Mutating an antibody Fv against an HMA domain-containing protein

The target, an HMA domain-containing protein from Sphingobacteriales bacterium: MLEIFKTDVTNKEQASSIICLLNQHIPHCKVNFDLHDCDKILRVTGDSIPVNTIIKLISANGITCIQLN

The starting Fv, with heavy (HC) and light (LC) chains each numbered sequentially: VH: EVQLVESGGGVVQPGRSLRLSCAASGFTIPPLNMHWVRQAPGKGLEWVAVIFVLTGLIYYADSVKGRFTISRDNSKSTLYLQMNNLRAEDTAVYYCARFDFYYDGGYLLFIDALAYWGQGTLVTVSS VL: QSVLTQPPSVSAAPGQKVTISCSGSSSIIEDEDVSWYQQLPGTAPKLLIYDDNKRPSGIPDRFSGSKSGTSATLGITGLQTGDEADYYCGTYDIILHVVVFGGGTKLTVL

Predicted starting complex, target first:
Amino acid sequence: MLEIFKTDVTNKEQASSIICLLNQHIPHCKVNFDLHDCDKILRVTGDSIPVNTIIKLISANGITCIQLN
Amino acid sequence: EVQLVESGGGVVQPGRSLRLSCAASGFTIPPLNMHWVRQAPGKGLEWVAVIFVLTGLIYYADSVKGRFTISRDNSKSTLYLQMNNLRAEDTAVYYCARFDFYYDGGYLLFIDALAYWGQGTLVTVSS
Amino acid sequence: QSVLTQPPSVSAAPGQKVTISCSGSSSIIEDEDVSWYQQLPGTAPKLLIYDDNKRPSGIPDRFSGSKSGTSATLGITGLQTGDEADYYCGTYDIILHVVVFGGGTKLTVL
Repeated sequence: MLEIFKTDVTNKEQASSIICLLNQHIPHCKVNFDLHDCDKILRVTGDSIPVNTIIKLISANGITCIQLN
Repeated sequence: EVQLVESGGGVVQPGRSLRLSCAASGFTIPPLNMHWVRQAPGKGLEWVAVIFVLTGLIYYADSVKGRFTISRDNSKSTLYLQMNNLRAEDTAVYYCARFDFYYDGGYLLFIDALAYWGQGTLVTVSS
Repeated sequence: QSVLTQPPSVSAAPGQKVTISCSGSSSIIEDEDVSWYQQLPGTAPKLLIYDDNKRPSGIPDRFSGSKSGTSATLGITGLQTGDEADYYCGTYDIILHVVVFGGGTKLTVL
């Protein structure tokens, strides 16, 4: 399964911090950012993707996170 | 035992500055975010500022933007609020607060509400 | 002026039930998780309810939360004189990254 999210990350340091956090809290998923995209896309792949958990974790770091699809 | 302890409050004249501190102890899970909330005498709660630990992002209430600065000690569990150009309407008890975490279905989740509060420190701005 | 509206006061006798409402827009109530805080006289606020209806450890089950549409409700059954306090609803705005509080409700136990 694949879920994509629009974010407002501004740099690689923020993106790395979010990836580290997600790897710690949802280790069954693979995550990456496409920072070249104007929407600073977060991609999450896995068999069971906890969408609400992802949004809450990212928002708790001051980053806006909106599910796309 | 988990604790947040504010200090640095006092009586100051308008236009002067104060720096508040909040010392955290006993927490096993580091904060994702730290907040200042104030309460004027006889009034309700007013959110003031947040710092996000991992991203370094900072947001302020419009009423304090440009006058107050939130910051954190990189090597210690101390939160600061530098308050410049103080006004009478800044008179309040100032609390530090943070979100918390819980387990649900084997996942570590967080409570997106202020689960931990300090006791508060009184700031009085009067001539 | 708060975007979350609470009645300024409510009262009930010991042992009775009381509810405290919190209303706002769809974006602040319906789409966000609602929390409730108790502030006893002379003390710091304490988290009472999170995620609309969940209690932190140590909060007795006579405190309950619910949400319907653009209105959230704190319910307190078996009122005690020690429940006399100010009660605030709150939300975390995930777009603006601010915490928003209601104006507060003073509960008097007569």

Every structure and binding outcome here comes from computation rather than measurement.

1. With HC F52W + HC F110Y + LC I94L, the Fv is predicted to grip the target worse. In the starting design, HC Phe52 rests on target Ala60, Asn61 and Gly62, HC Phe110 on target Lys56, Leu57 and Ala60, and LC Ile94 on target Ser59. The variant cannot be placed reliably, so crowding by the enlarged aromatics is only a guess. The starting Fv remains the working design.

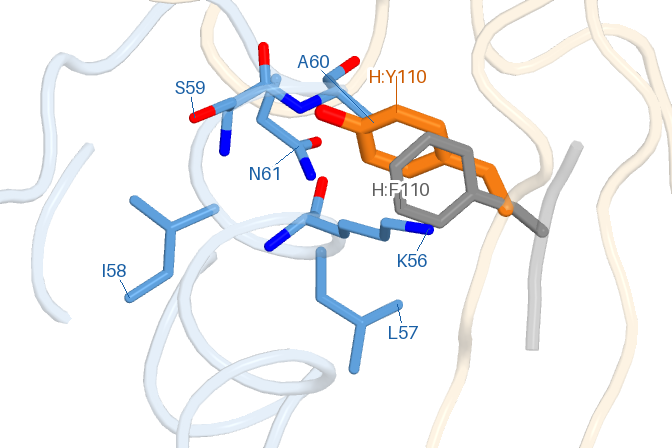
HC F110Y laid onto the earlier pose beside target Lys56 to Asn61, with the old side chain gray, the new one orange and target residues blue. Each close-up shows one of several predicted models, with close polar atoms joined by dashes; a bond that most other predictions lack is treated as absent in the text.

2. The variant carrying HC F101M + HC F110V + LC D33E far outperforms the working design in predicted binding. HC Val110 covers the same target residues as the larger phenylalanine, and LC Glu33 preserves the salt bridge to target Lys56. HC Met101 loses a marginal contact with target His25, while HC Leu32 gains packing against target Ala60. Less bulk may let the loops settle closer, though no single mutation can be credited. All three are carried forward.

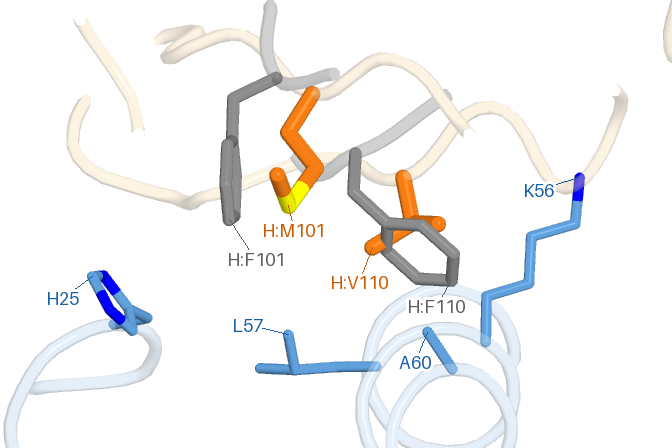
HC F110V + HC F101M near target His25, Lys56, Leu57 and Ala60.

3. Grafting HC F52M + LC Y92W + LC H97Y onto the working design greatly loosens its modelled grip. HC Met52 no longer reaches target Ala60, and LC Trp92 only grazes target Ser59, whose backbone the tyrosine hydrogen-bonds. LC Tyr97 still bonds to target Thr64 but drops the bond to the Gly62 backbone. The fit around this helix end probably suffers, and the mutations are discarded.

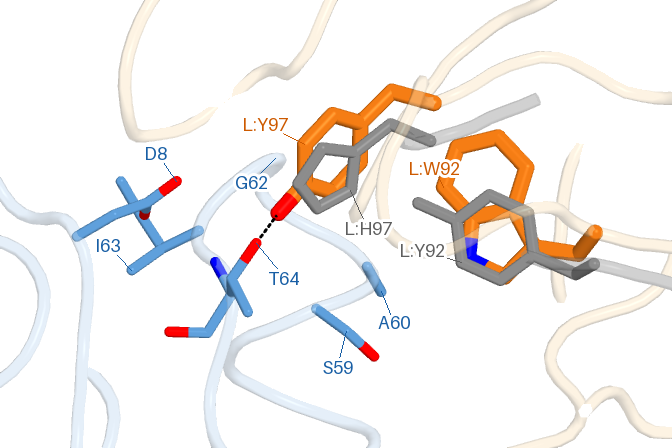
LC H97Y + LC Y92W beside target Ser59, Ala60, Gly62, Ile63 and Thr64.

4. The Fv bearing HC Y59H + HC Y107K is predicted to outperform the working design. HC Tyr59 bonds to the target's Gly62 backbone and HC Tyr107 lies against target Ile26, Pro27 and Pro50, yet neither replacement holds a lasting contact. Elsewhere, HC Met101 picks up target His25 and HC Leu108 picks up target Thr53, while other packing is lost. The contacts do not readily explain the gain. Both mutations are kept.

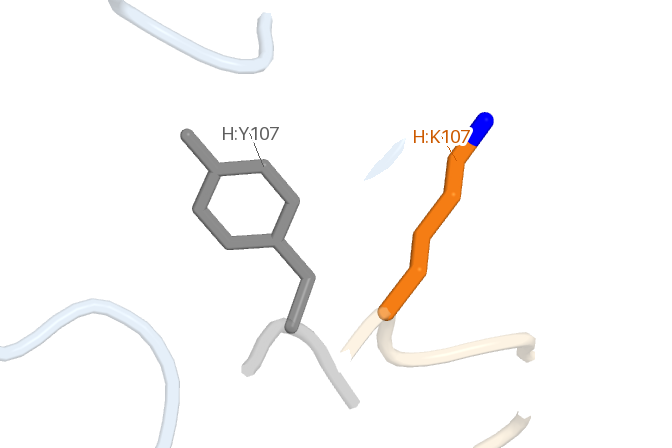
HC Y107K, with the old binder laid onto the new pose and no target residue near enough to draw.

5. With HC L32Y + HC L57N, the computed grip is far worse. In the working design, HC Leu32 sits against target Ala60 and HC Leu57 against target Gly62, small residues that allow a close approach. A bulky ring or a polar amide might spoil that fit, but the variant has no dependable pose to show it. Both leucines stay.

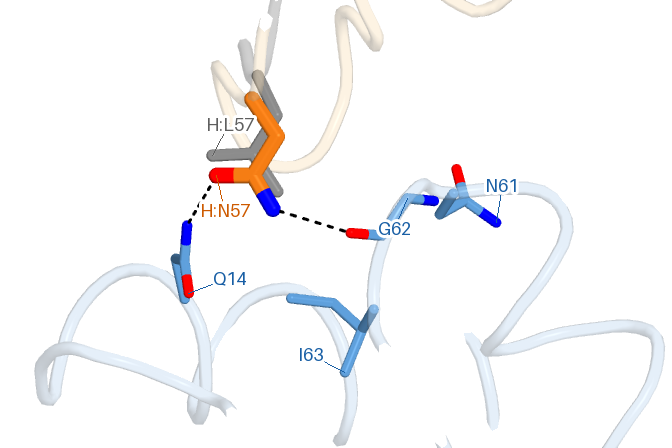
HC L57N near target Gln14, Asn61, Gly62 and Ile63.

6. Here the Fv carries HC Y103V + LC I94D + LC I95V and falls far short of the working design in predicted binding. HC Val103 lacks the ring and hydroxyl with which tyrosine packs against and bonds to target His25. LC Asp94 trades packing on target Ser59 for a hydrogen bond, possibly at the cost of partly burying a charge. LC Val95 is peripheral, like the isoleucine before it. None is kept.

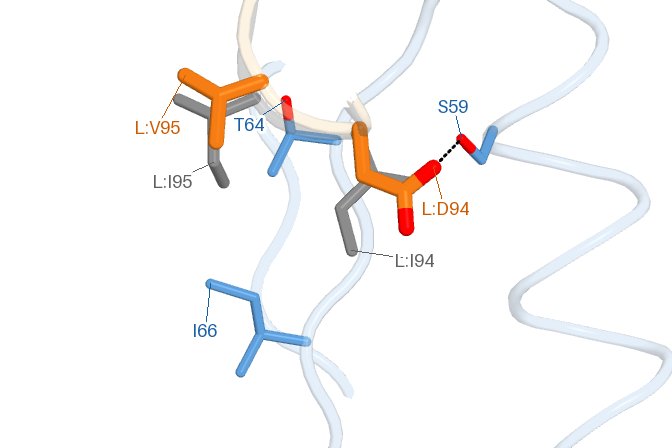
LC I94D + LC I95V beside target Ser59, Thr64 and Ile66.

7. Adding HC L54W + HC D112S to the working design improves its predicted grip. In CDR-H2, HC Trp54 retains the leucine's packing on target Leu21 and Asn61, extends to Cys20 and Gln24, and hydrogen-bonds through its backbone to Ser17 and Asn61. The HC Val53 backbone also gains a bond to target Asn61. HC Ser112 gives up a salt bridge to target Lys56. The broad indole plausibly suits this helical surface, but its effect is not isolated. Both mutations join the working design.

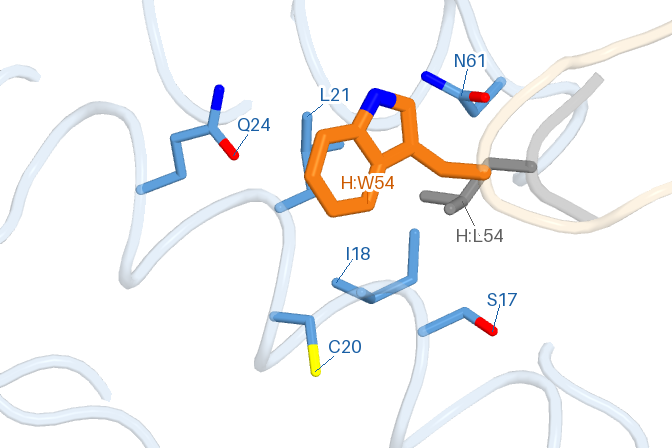
HC L54W among target Ser17, Ile18, Cys20, Leu21, Gln24 and Asn61.

8. The variant bearing HC F99T + HC V110I + LC I94V is expected to bind far less well than the working design. HC Thr99 loses the phenylalanine's contact with target Ala60, presumably because it is too short. HC Ile110 and LC Val94 keep their predecessors' contacts, but LC Tyr92 lets go of target Ser59, so the disturbance reaches beyond the mutated sites. The variant is dropped.

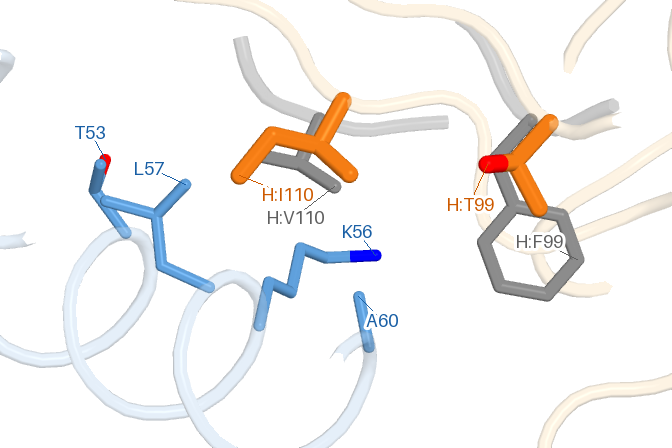
HC V110I + HC F99T near target Thr53, Lys56, Leu57 and Ala60.

9. With HC V53Y + HC S112G, the modelled Fv holds the target much more weakly. HC Tyr53 merely brushes target Asn61, to which the valine's backbone bonds, and HC Gly112 loses a faint contact with target Lys56. Light-chain packing on target Ser59 also goes. Added bulk in one loop or added flexibility in the other may displace the backbone. Neither mutation is retained.

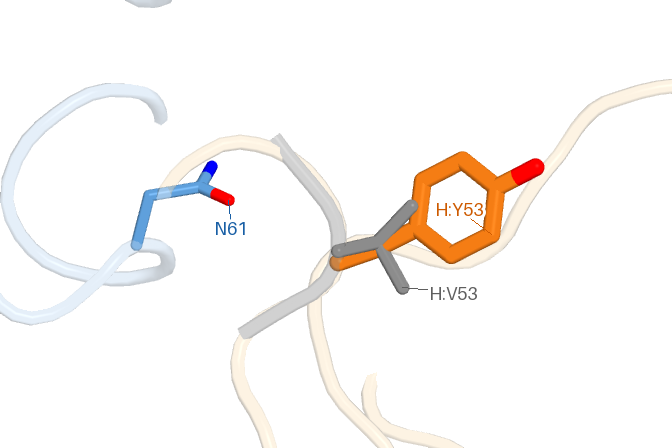
HC V53Y beside target Asn61.

10. This variant carries HC F52Y + HC F99H + LC D51E and trails the working design in computed binding. HC Tyr52 packs as the phenylalanine does, and LC Glu51 maintains the salt bridge to target Lys56. The more polar HC His99, however, leaves target Ala60, as threonine does in variant 8. That suggests a role for the phenyl ring, although other mutations accompany both losses. The working design stands.

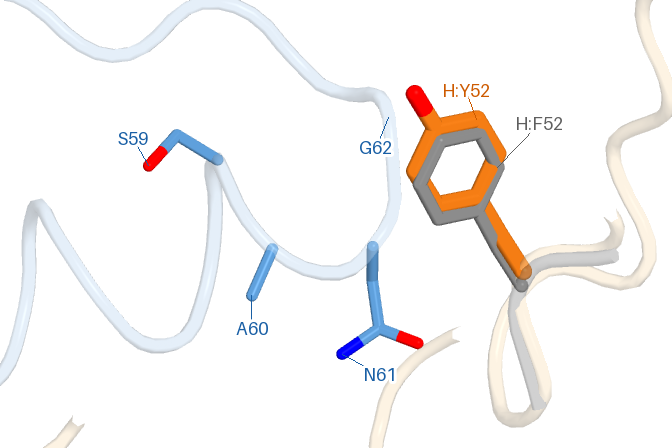
HC F52Y against target Ser59, Ala60, Asn61 and Gly62.

11. Introducing HC L57N + LC Y92F loosens the predicted grip. HC Asn57 exchanges packing on target Gly62 and Ile63 for hydrogen bonds to Gln14 and the Gly62 backbone. LC Phe92 still touches target Ser59 but has no hydroxyl to bond with its backbone. New polar contacts must compete with water and may not repay what is lost. Both mutations are set aside.

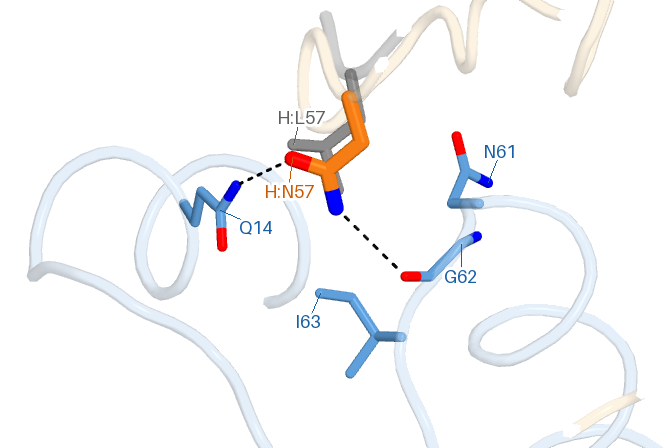
HC L57N with target Gln14, Asn61, Gly62 and Ile63.

12. The Fv bearing HC I29T + LC Y92K is predicted to perform about like the working design. HC Thr29 loses only a glancing contact with target His25. LC Lys92 hydrogen-bonds to target Ser59, as LC His97 now does too, while the salt bridge from LC Glu33 to target Lys56 disappears. Gains and losses may roughly cancel, and the working design is unchanged.

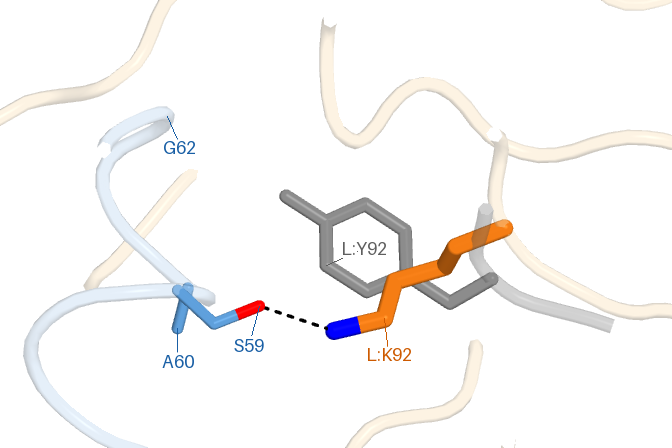
LC Y92K near target Ser59, Ala60 and Gly62.

13. With HC L32N + HC W54F + HC M101L, the expected grip is far weaker. HC Phe54 packs only against target Leu21, lacking the indole's reach to Cys20, Gln24 and Asn61. HC Asn32 moves from target Leu57 and Ala60 to Asn61, and HC Leu101 touches target Leu57 instead of His25. Reduced nonpolar coverage is a plausible cause, and the variant is discarded.

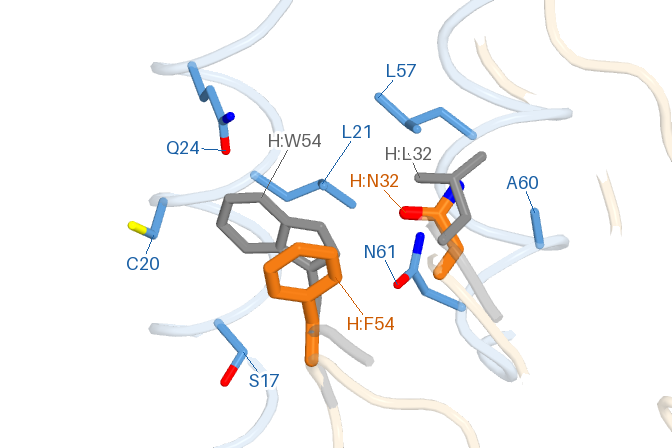
HC W54F + HC L32N among target Ser17, Cys20, Leu21, Gln24, Leu57, Ala60 and Asn61.

14. Carrying HC L57Y + HC S112T, the Fv lags far behind the working design in modelled binding. HC Tyr57 does not reproduce the leucine's packing on target Gly62 and Ile63, and HC Thr112 makes no stable contact. The binding pose also shifts, perhaps because the long, rigid ring cannot fit against that target loop. Neither mutation goes forward.

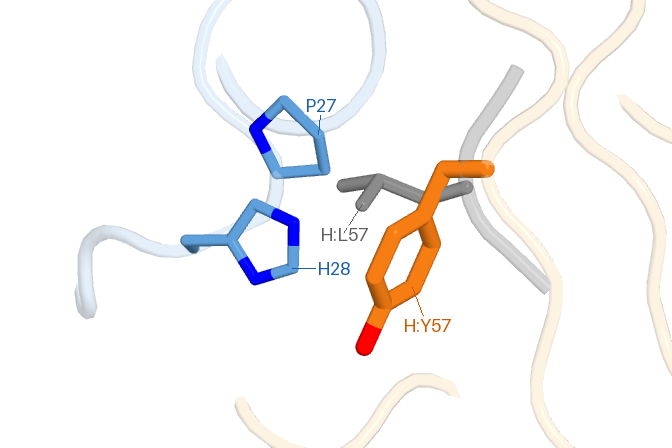
HC L57Y near target Pro27 and His28, with the old binder laid onto the new pose.

15. Grafting HC N33A + HC W54S onto the working design sharply weakens its predicted hold. HC Ala33 has no amide to bond with the target's Ala60 backbone. HC Ser54 still hydrogen-bonds to target Ser17 and Asn61 but supplies none of the tryptophan's packing. As in variant 13, a smaller side chain here accompanies a large loss, though the blame may be shared. Both mutations are rejected.

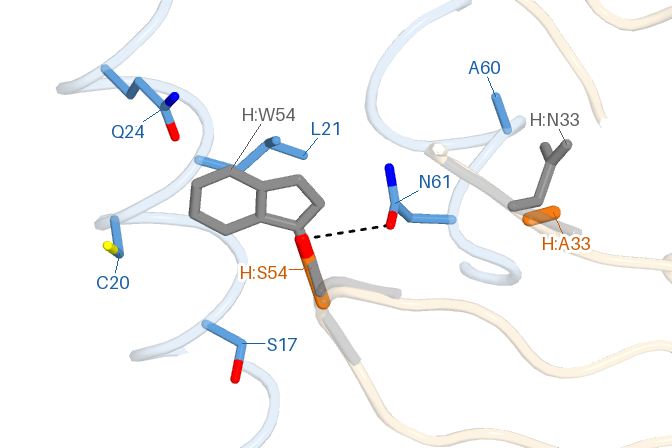
HC W54S + HC N33A with target Ser17, Cys20, Leu21, Gln24, Ala60 and Asn61.

16. The variant bearing HC N33V + HC F52Q + HC T55L is computed to bind far worse than the working design. Before mutation, HC Asn33 and HC Thr55 bond to the target backbone at Ala60 and Asn61, respectively, and HC Phe52 covers the same stretch. Valine and leucine side chains cannot make those bonds, and glutamine lacks the flat ring. With no trustworthy pose, this explanation is tentative. The variant is dropped.

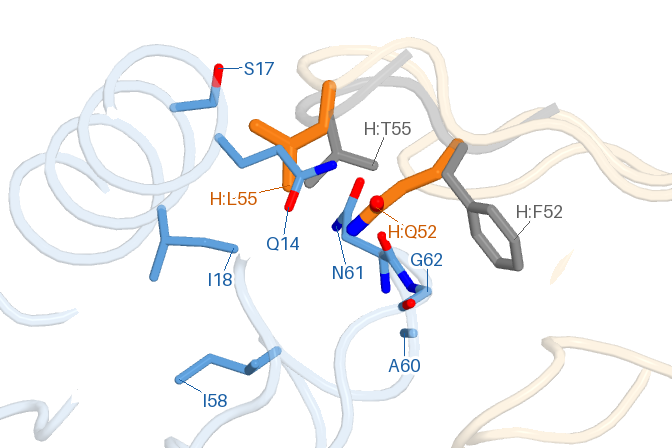
HC T55L + HC F52Q laid onto the earlier pose near target Gln14, Ser17, Ile18, Ala60, Asn61 and Gly62.

17. With HC M101W + HC L108H + HC S112Y, the Fv is predicted to grip far less well. HC His108 keeps target Thr53 but loses the leucine's contacts with target His25 and Leu57. HC Trp101 stays on target His25 and HC Tyr112 engages target Lys56, yet HC Phe99 and HC Tyr103 lose their contacts. The added rings may distort CDR-H3, and none is kept.

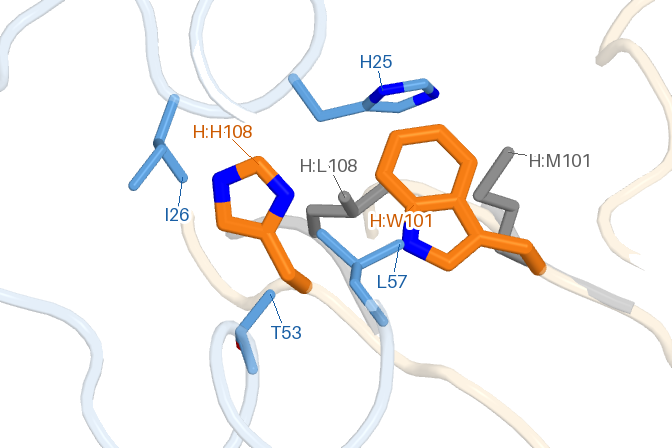
HC L108H + HC M101W beside target His25, Ile26, Thr53 and Leu57.

18. The Fv carrying HC L32K + HC F52M + HC Y103K greatly underperforms the working design in predicted binding. The mutations put a charge where HC Leu32 meets nonpolar target Leu57 and Ala60, and remove both the HC Phe52 ring and the HC Tyr103 side chain that bonds to target His25. Any of these could matter, but the pose is too uncertain to tell. The working design is retained.

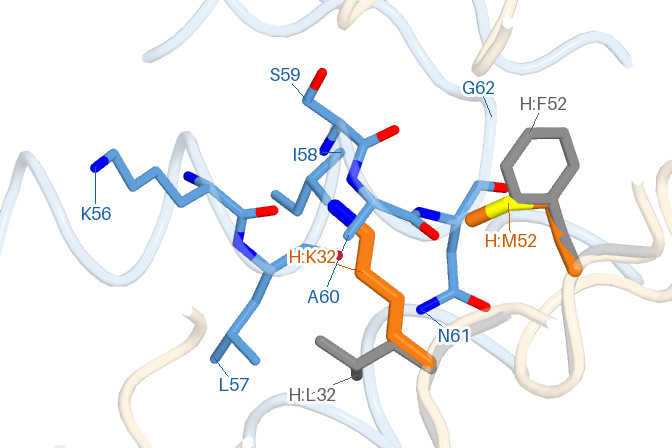
HC L32K + HC F52M laid onto the earlier pose beside target Lys56 to Gly62.

The best design overall is variant 7, predicted to bind far better than the start. It carries HC L54W + HC Y59H + HC F101M + HC Y107K + HC F110V + HC D112S + LC D33E.

Its sequence: VH: EVQLVESGGGVVQPGRSLRLSCAASGFTIPPLNMHWVRQAPGKGLEWVAVIFVWTGLIHYADSVKGRFTISRDNSKSTLYLQMNNLRAEDTAVYYCARFDMYYDGGKLLVISALAYWGQGTLVTVSS VL: QSVLTQPPSVSAAPGQKVTISCSGSSSIIEDEEVSWYQQLPGTAPKLLIYDDNKRPSGIPDRFSGSKSGTSATLGITGLQTGDEADYYCGTYDIILHVVVFGGGTKLTVL

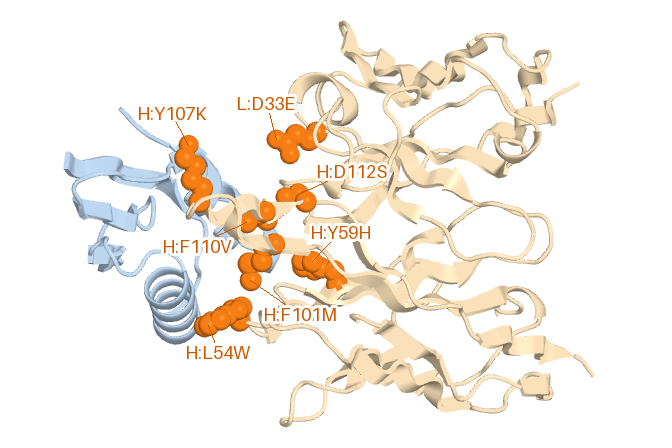
The final complex, with the target pale blue, the binder pale orange and side chains that differ from the start as orange spheres.

Against this target, the predictions favor close, largely nonpolar packing on its helices. A broad aromatic, HC Trp54, spans target Cys20, Leu21 and Gln24. The phenyl rings of HC Phe52 and HC Phe99 meet target Ala60, and aliphatic HC Leu32, HC Leu108 and HC Val110 surround target Leu57. HC Leu57 covers target Gly62 and Ile63, while HC Met101 and HC Tyr103 engage target His25.

They also favor hydrogen-bonding side chains along the target backbone from Ser59 to Gly62, supplied by HC Asn33, HC Thr55, LC Tyr92 and LC His97, although lysine appears tolerable at LC 92. Acidic LC Glu33 and LC Asp51 pair with target Lys56, but not every salt bridge to that lysine seems necessary.

The predictions disfavor variants that shrink HC Trp54, replace HC Phe52 or HC Phe99, put polar side chains at HC 32, HC 57 or HC 108, or add bulk at HC 53 or HC 110. Because every variant combines mutations, each of these preferences remains an inference.